A glutamate on an acidic loop marks this site on the target, an SMI1/KNR4 family protein. The starting binder, an antibody Fv, meets it with an arginine and a tyrosine.

Target: MPYSRGGRFLSIGEIARESKLWSNLLNTGAFKGFKPEPQSGVAATWWSDLWIPFAANDEGDCICLDLEPAAEGAKGQVIQVWHDDGGREVLAGSFEKFVSDILR

Starting binder: VH: QVQLVQSGAEVKKPGASVKVSCKASGYTFRFYTIHWVRQAPGQGLEWMGNINPYNGDTNYAEKFKNRVTMTRDTSISTAYMELSRLRSDDTAVYYCARGNLTVSLNYWGQGTLVTVSS VL: DIVMTQSPLSLPVTPGEPASISCRSSQNLDDSDVYYVLEWYLQKPGQSPQLLIYKDSWRKSGVPDRFSGSGSGTDFTLKISRVEAEDVGVYYCFQVAKSPYTFGQGTKVEIK

Predicted complex (target, then binder):
Amino acid sequence: MPYSRGGRFLSIGEIARESKLWSNLLNTGAFKGFKPEPQSGVAATWWSDLWIPFAANDEGDCICLDLEPAAEGAKGQVIQVWHDDGGREVLAGSFEKFVSDILR
Amino acid sequence: QVQLVQSGAEVKKPGASVKVSCKASGYTFRFYTIHWVRQAPGQGLEWMGNINPYNGDTNYAEKFKNRVTMTRDTSISTAYMELSRLRSDDTAVYYCARGNLTVSLNYWGQGTLVTVSS
Amino acid sequence: DIVMTQSPLSLPVTPGEPASISCRSSQNLDDSDVYYVLEWYLQKPGQSPQLLIYKDSWRKSGVPDRFSGSGSGTDFTLKISRVEAEDVGVYYCFQVAKSPYTFGQGTKVEIK
């Protein structure tokens, strides 16, 4: 599994709280001046409120369901979000594929 | 591996100042808030303030606001805490700790004993 | 400043038995602008403090699952389902809801 730095799946309640945490950081300008470096298919932003964080680690990274991909991406693709790097990588083309890959 | 290595113990007289350093390694320094926490002998932990290394913004506990200055040098991944007009009740171990967006103090330095005695 | 009050301040336990530490805030922490408000730290004898629980109830990587955090508002609890000898030390709650951030007084856990 290419998920680095560890992590765990979040409950529905935790997903909601994590989404609100990131949304608040975005809306208060915490990422101003940060340079995103997305893989093709991922929107060129540090955070999007249409990225649904369903797994997270204790370093501040998360894995998201991407509901607002760039033109080359698939709606519902799974992406890696780093707190300290502008890289945004596609881990799987869908949630089902992602789960299938980690169970292997 | 994440490490925070602090400067050595100091002995000071009342009225002096002390500047404790905290050198970070094993991670990207500018993305993680550095907090300063002290512990007087036999006492609990006391939060003093923090600094955002990205832009240098600080928040200080009101108790220390007029005597503490927290700074950083991103070129050497080092944070500093300076406490002035020292009193005997400032005798404590001073810790730096690294946080992030969601965890305040997930890695700690080894502590720096500052003794203030006449 | 928000005052965090821990109970008990001293907790002698027999190995294998459960332990529970209470932390109560002087203000409702749910009224803050942040969504996660409480953390728990352990300081073992002679060591720097270490993070156990963050985001109210999340265990830091490597912390055994016998530790759990719960609560909201003004009342928070750390539970240890079966205390082991390595769990001795002073436990602190720490609120991050409003600056200045504040620790509880500490709860000293000792083997009886």

All structures and binding outcomes here are computed, not measured. Binder residues carry HC (heavy chain) or LC (light chain), unprefixed residues belong to the target, and numbering is sequential along each chain. Each mutant is compared with the parent sequence, the best design so far.

## Mutant 1

Problem: Is HC Y32->I/HC Y54->E predicted to bind more strongly or more weakly than the parent sequence?

Solution: More strongly, so both swaps stay. In CDR-H1, isoleucine gives up a hydrogen bond to H83 but lies against both H83 and D84, while HC R98 picks up a bond to H83. In CDR-H2, glutamate touches F34 as tyrosine does. Neither swap can be credited alone.

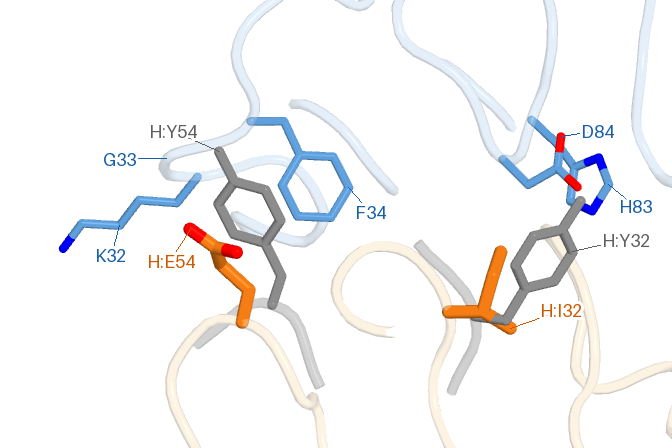
HC Y32->I/HC Y54->E near F34, H83 and D84, with old side chains gray, new ones orange and target residues blue. Throughout, dashed lines are the polar contacts of just the one model drawn; only those that persist from model to model count as bonds in the text.

## Mutant 2

Problem: Does HC E54->Y/HC L101->P help, hurt or leave predicted binding unchanged?

Solution: It helps, and both swaps carry forward. The restored tyrosine keeps F34, adds contact with G33 and hydrogen-bonds to its backbone. Proline in CDR-H3 retains W22 and H83 but sheds leucine's contacts with L21, L25 and G60. The tyrosine may supply the gain, or proline may stiffen the loop usefully.

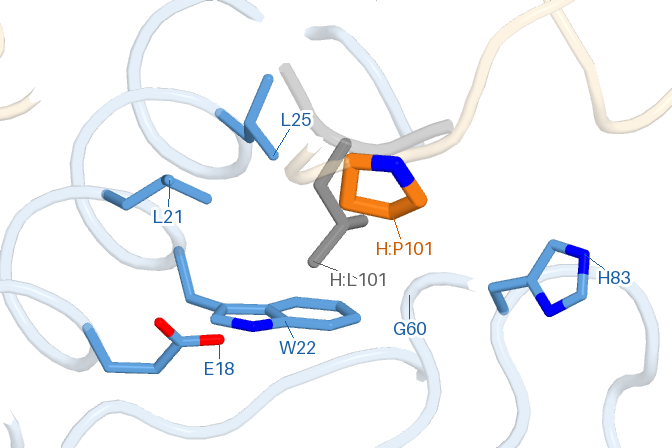
HC L101->P near L21, W22, L25 and H83.

## Mutant 3

Problem: Is a gain, a loss or no change expected from HC T102->V?

Solution: A gain, and valine is kept. This CDR-H3 position still touches L21 and adds G60. Replacing a hydroxyl with a methyl preserves the size, which probably suits a snug, nonpolar spot.

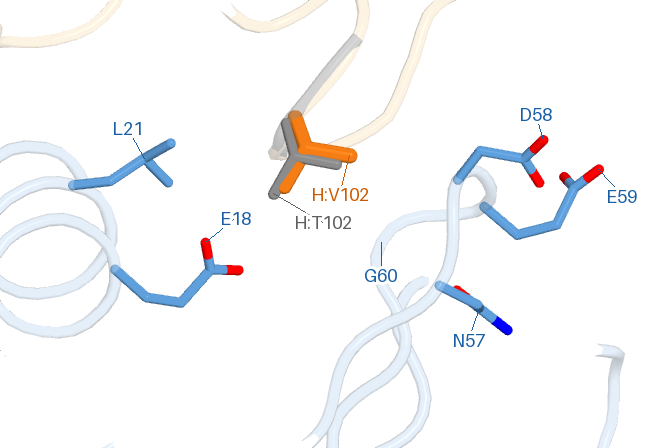
HC T102->V beside L21 and G60.

## Mutant 4

Problem: Could you say whether HC Y54->K/LC Y36->E is favourable for predicted binding?

Solution: No, it is highly unfavourable, and the parent sequence stands. The mutant has no reliable modelled placement, so its contacts are unknown. Charges replace two rings, one against G33 and F34, the other, in CDR-L1, against R17 and L21. Losing those broad surfaces is a plausible cause.

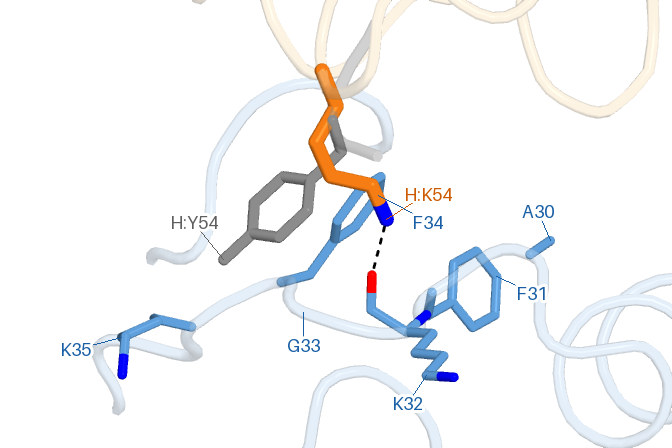
HC Y54->K with target residues G33, F34 and K35.

## Mutant 5

Problem: Is HC I32->H/HC N106->Q/LC V96->T a stronger or weaker predicted binder?

Solution: Stronger, and all three swaps join the parent sequence. Histidine both touches and hydrogen-bonds to H83, though HC R98 loses its bond there. Glutamine in CDR-H3 preserves asparagine's bond to E59. LC position 96, in CDR-L3, has no lasting contact either way.

Elsewhere, HC N52, HC Y54 and HC N55 gain hydrogen bonds to the backbones of A30, K35 and K32, respectively. Better seating of CDR-H2 may explain the result, but no single swap is isolated.

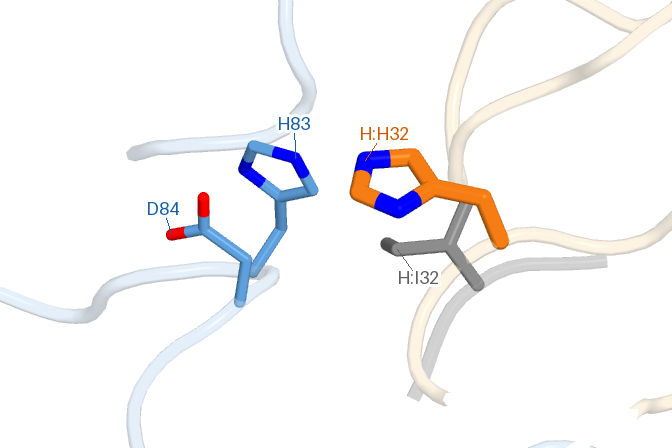
HC I32->H beside H83 and D84.

## Mutant 6

Problem: Rate LC S32->D for predicted binding: helpful, harmful or neutral?

Solution: Neutral, and the swap is not kept. Neither residue at this CDR-L1 position steadily touches the target, so the added charge presumably finds no partner.

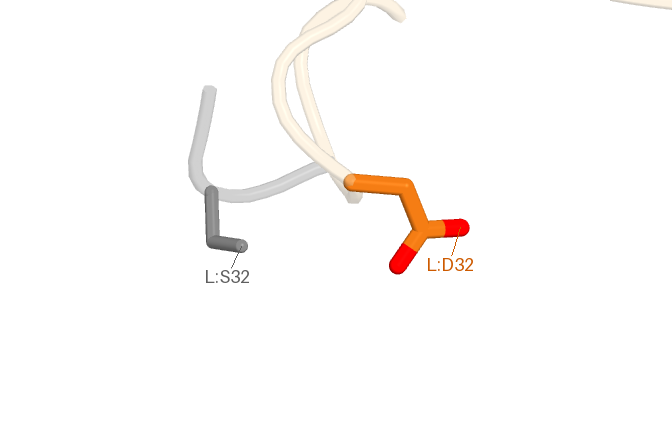
LC S32->D, with no target residue close enough to show.

## Mutant 7

Problem: Does LC Y35->E/LC Y54->K/LC W58->Y bring a computed gain, loss or no change?

Solution: A large loss, so it is discarded. In the parent sequence, LC Y35 (CDR-L1) rests on K20, LC Y54 (framework) on D58, and LC W58 (CDR-L2) on R8 and L10. The new charges look complementary, yet the mutant cannot be placed with confidence. Aromatic surface may matter more here than charge matching.

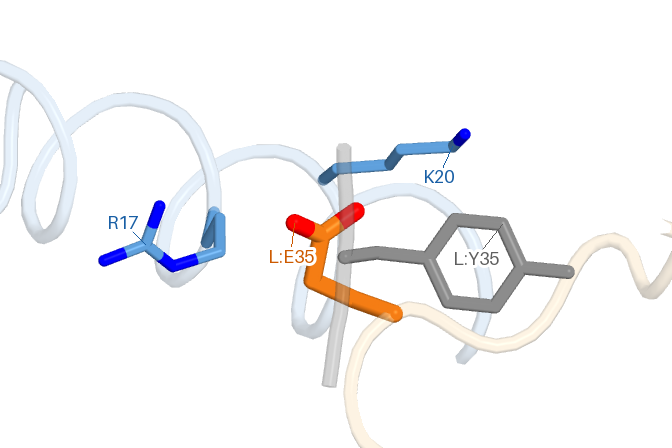
LC Y35->E with R17 and K20.

## Mutant 8

Problem: Would you expect HC F31->Y/HC N100->H/LC K55->A to favour binding?

Solution: No, the prediction is far worse, and nothing is kept. Tyrosine in CDR-H1 preserves contacts with F34, W46 and D84. Histidine in CDR-H3 bonds to the backbones of E59 and G60 instead of D58 and E59. Alanine in CDR-L2 touches R17 but forfeits lysine's salt bridge to E18. The binder shifts, and the bridge from HC R98 to E59 also breaks. Losing both charge pairs probably contributes.

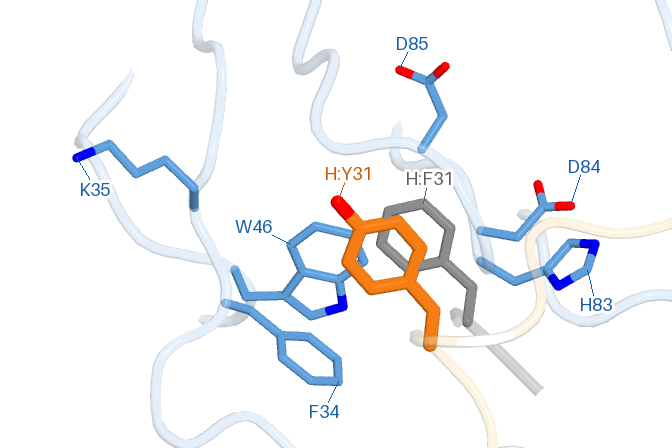
HC F31->Y near F34, W46 and D84.

## Mutant 9

Problem: Is LC S32->D/LC Y101->L modelled as stronger or weaker than the parent sequence?

Solution: Neither, it is about on par, and the parent sequence remains. These CDR-L1 and CDR-L3 positions make no persistent target contact before or after, which likely explains their tolerance.

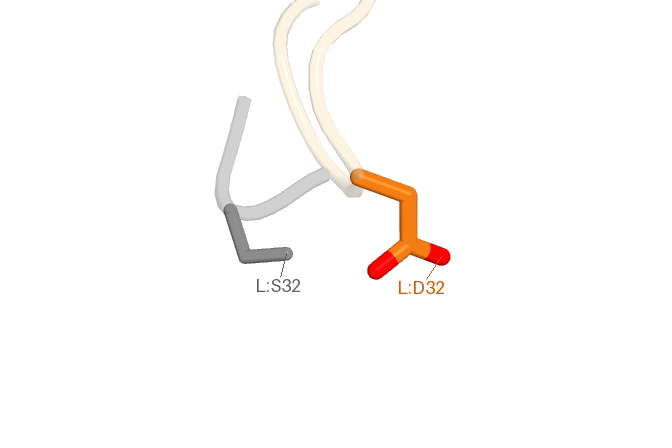
LC S32->D, with no target residue in range.

## Mutant 10

Problem: Is HC D57->H/HC V102->I predicted to help, hurt or be neutral?

Solution: It hurts greatly and is dropped. Aspartate in CDR-H2 forms a salt bridge with K32, which histidine only grazes. Isoleucine keeps valine's partners, L21, D58 and G60. The lost bridge is the visible suspect, though crowding by isoleucine cannot be excluded.

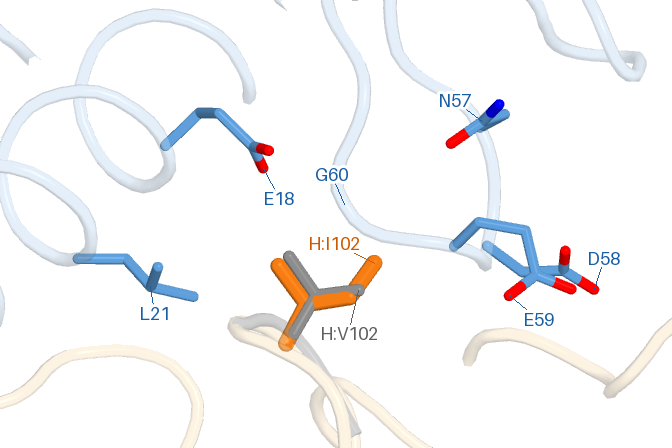
HC V102->I near L21, D58 and G60.

## Mutant 11

Problem: Gain, loss or no change in modelled binding from LC Y36->N/LC Y54->I?

Solution: A large loss, so both tyrosines stay. The short asparagine scarcely reaches R17 and L21, against which the ring lies, while isoleucine still meets D58. The bridge from HC R98 to E59 and two CDR-H2 hydrogen bonds also vanish, suggesting that light-chain packing helps position the heavy chain.

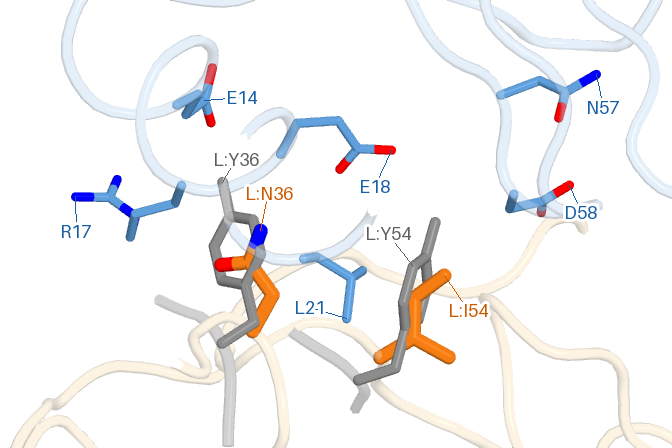
LC Y36->N/LC Y54->I near R17, L21 and D58.

## Mutant 12

Problem: Does HC V102->R make a stronger or weaker predicted binder?

Solution: Far weaker, so valine remains. Arginine gains a salt bridge to E18 and bonds to the backbones of N57 and D61, but leaves L21. Meanwhile CDR-H2 loses its bonds to A30, K32 and K35. The long, charged side chain seems to win local partners at the expense of the wider fit.

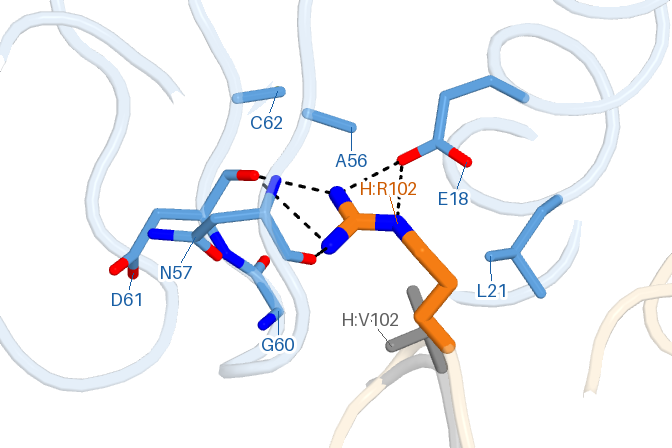
HC V102->R near E18, L21, N57 and D61.

## Mutant 13

Problem: Rate the computed effect of LC Y35->E/LC K55->Y: helpful, harmful or neutral?

Solution: Very harmful, and neither swap is kept. The swaps remove the ring against K20 and the positive charge paired with E18. Either could matter, but without a dependable model of the complex the cause is unresolved.

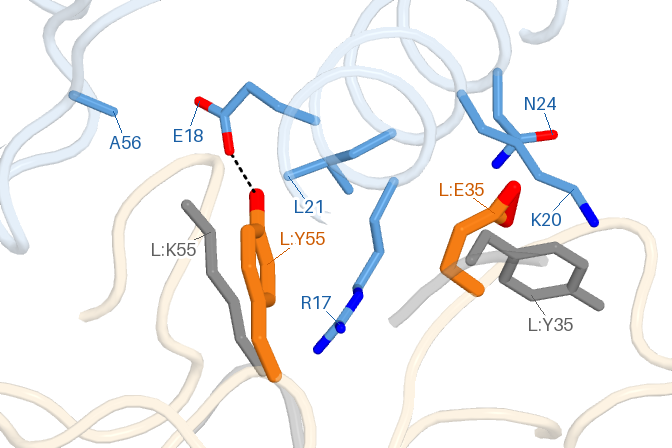
LC Y35->E/LC K55->Y with R17, E18 and K20.

## Mutant 14

Problem: Is the prediction for HC H32->Y/HC Q106->N a gain, a loss or no change?

Solution: A large loss, so these returns to starting residues are rejected. Tyrosine hydrogen-bonds to D84 instead of H83, while asparagine still bonds to E59. HC N100 loses its bond to the E59 backbone, and HC V102 leaves L21. The larger ring may displace CDR-H3, though the shorter amide could also contribute.

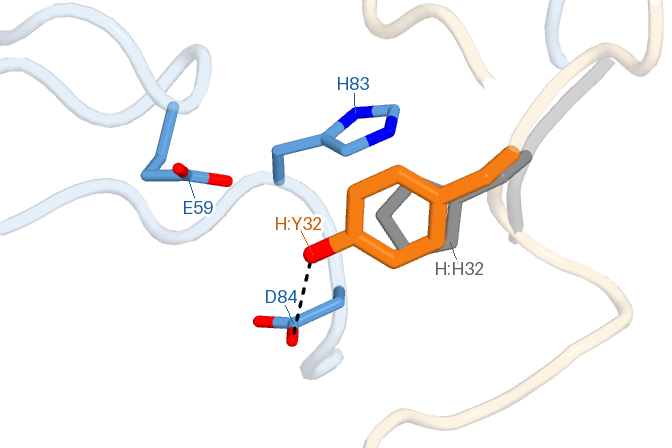
HC H32->Y near E59, H83 and D84.

## Mutant 15

Problem: Could you say whether HC R98->P/HC V102->L/LC S61->G favours modelled binding?

Solution: No, it is strongly unfavourable and is set aside. Proline in CDR-H3 removes the salt bridge to E59, and glycine in CDR-L2 loses serine's hydrogen bonds to D58. Leucine extends to W22, L25 and H83, while HC H32 loses hold of H83. The extra nonpolar contact apparently cannot repay these losses.

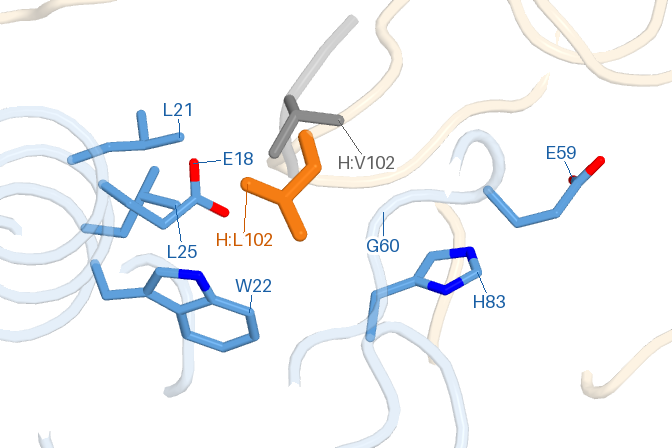
HC V102->L near L21, W22, L25 and H83.

## Mutant 16

Problem: Is HC Y54->H/HC P101->W/HC Y107->R expected to bind more strongly or more weakly?

Solution: Much more weakly, and the parent sequence is retained. In CDR-H3, tryptophan adds contact with L21 and L25, and arginine bridges to E59, which tyrosine only brushes. However, histidine keeps only F34, and CDR-H2 loses its bonds to the target backbone and its bridge to K32. Added bulk may lift that loop away, or histidine may simply anchor it poorly.

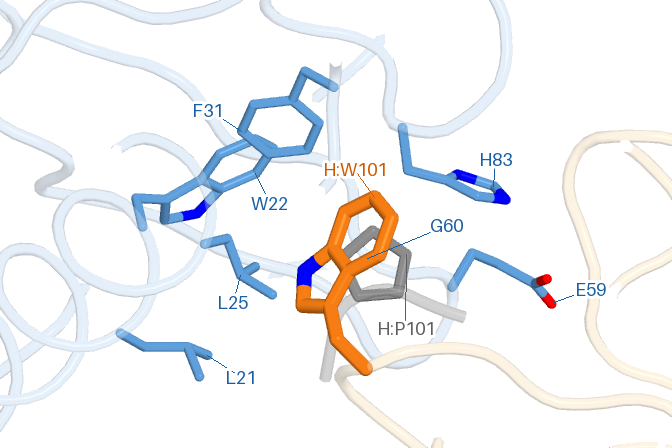
HC P101->W near L21, W22, L25 and H83.

## What the predictions favour

The best design is mutant 5, with far better predicted binding than the start. Its net swaps are HC Y32->H/HC L101->P/HC T102->V/HC N106->Q/LC V96->T.

Final binder: VH: QVQLVQSGAEVKKPGASVKVSCKASGYTFRFHTIHWVRQAPGQGLEWMGNINPYNGDTNYAEKFKNRVTMTRDTSISTAYMELSRLRSDDTAVYYCARGNPVVSLQYWGQGTLVTVSS VL: DIVMTQSPLSLPVTPGEPASISCRSSQNLDDSDVYYVLEWYLQKPGQSPQLLIYKDSWRKSGVPDRFSGSGSGTDFTLKISRVEAEDVGVYYCFQTAKSPYTFGQGTKVEIK

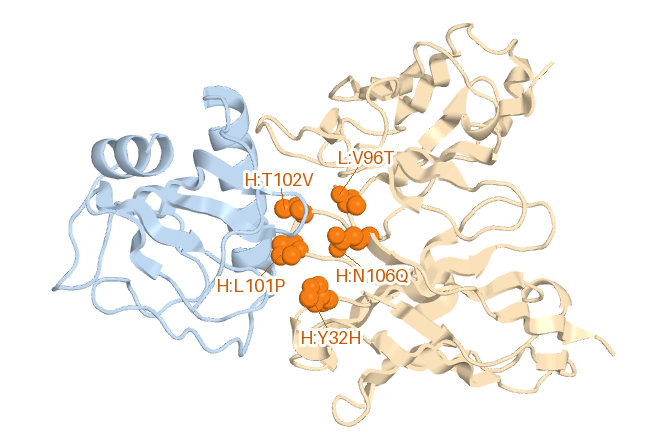
The final complex, with the target pale blue, the binder pale orange and side chains that differ from the start as orange spheres.

The predictions favour polar partners around the acidic D58 and E59 loop: a salt bridge from HC R98 and hydrogen bonds from HC N100, HC Q106 and LC S61. Beside them, compact side chains suit L21, W22, G60 and H83, namely nonpolar HC P101 and HC V102 and hydrogen-bonding HC H32. Only HC V102 is supported by single swaps; the other preferences are inferred from contacts and combined swaps.

Farther out, the favoured design pairs LC K55 with E18 and HC D57 with K32. It sets aromatic HC F31 and HC Y54 against F34, and keeps rings at LC Y35, LC Y36, LC Y54 and LC W58. The predictions argue against trading those rings for charges, breaking the salt bridges or enlarging HC positions 101 and 102, particularly when new contacts come at the cost of CDR-H2's hydrogen bonds to the backbone from A30 to K35.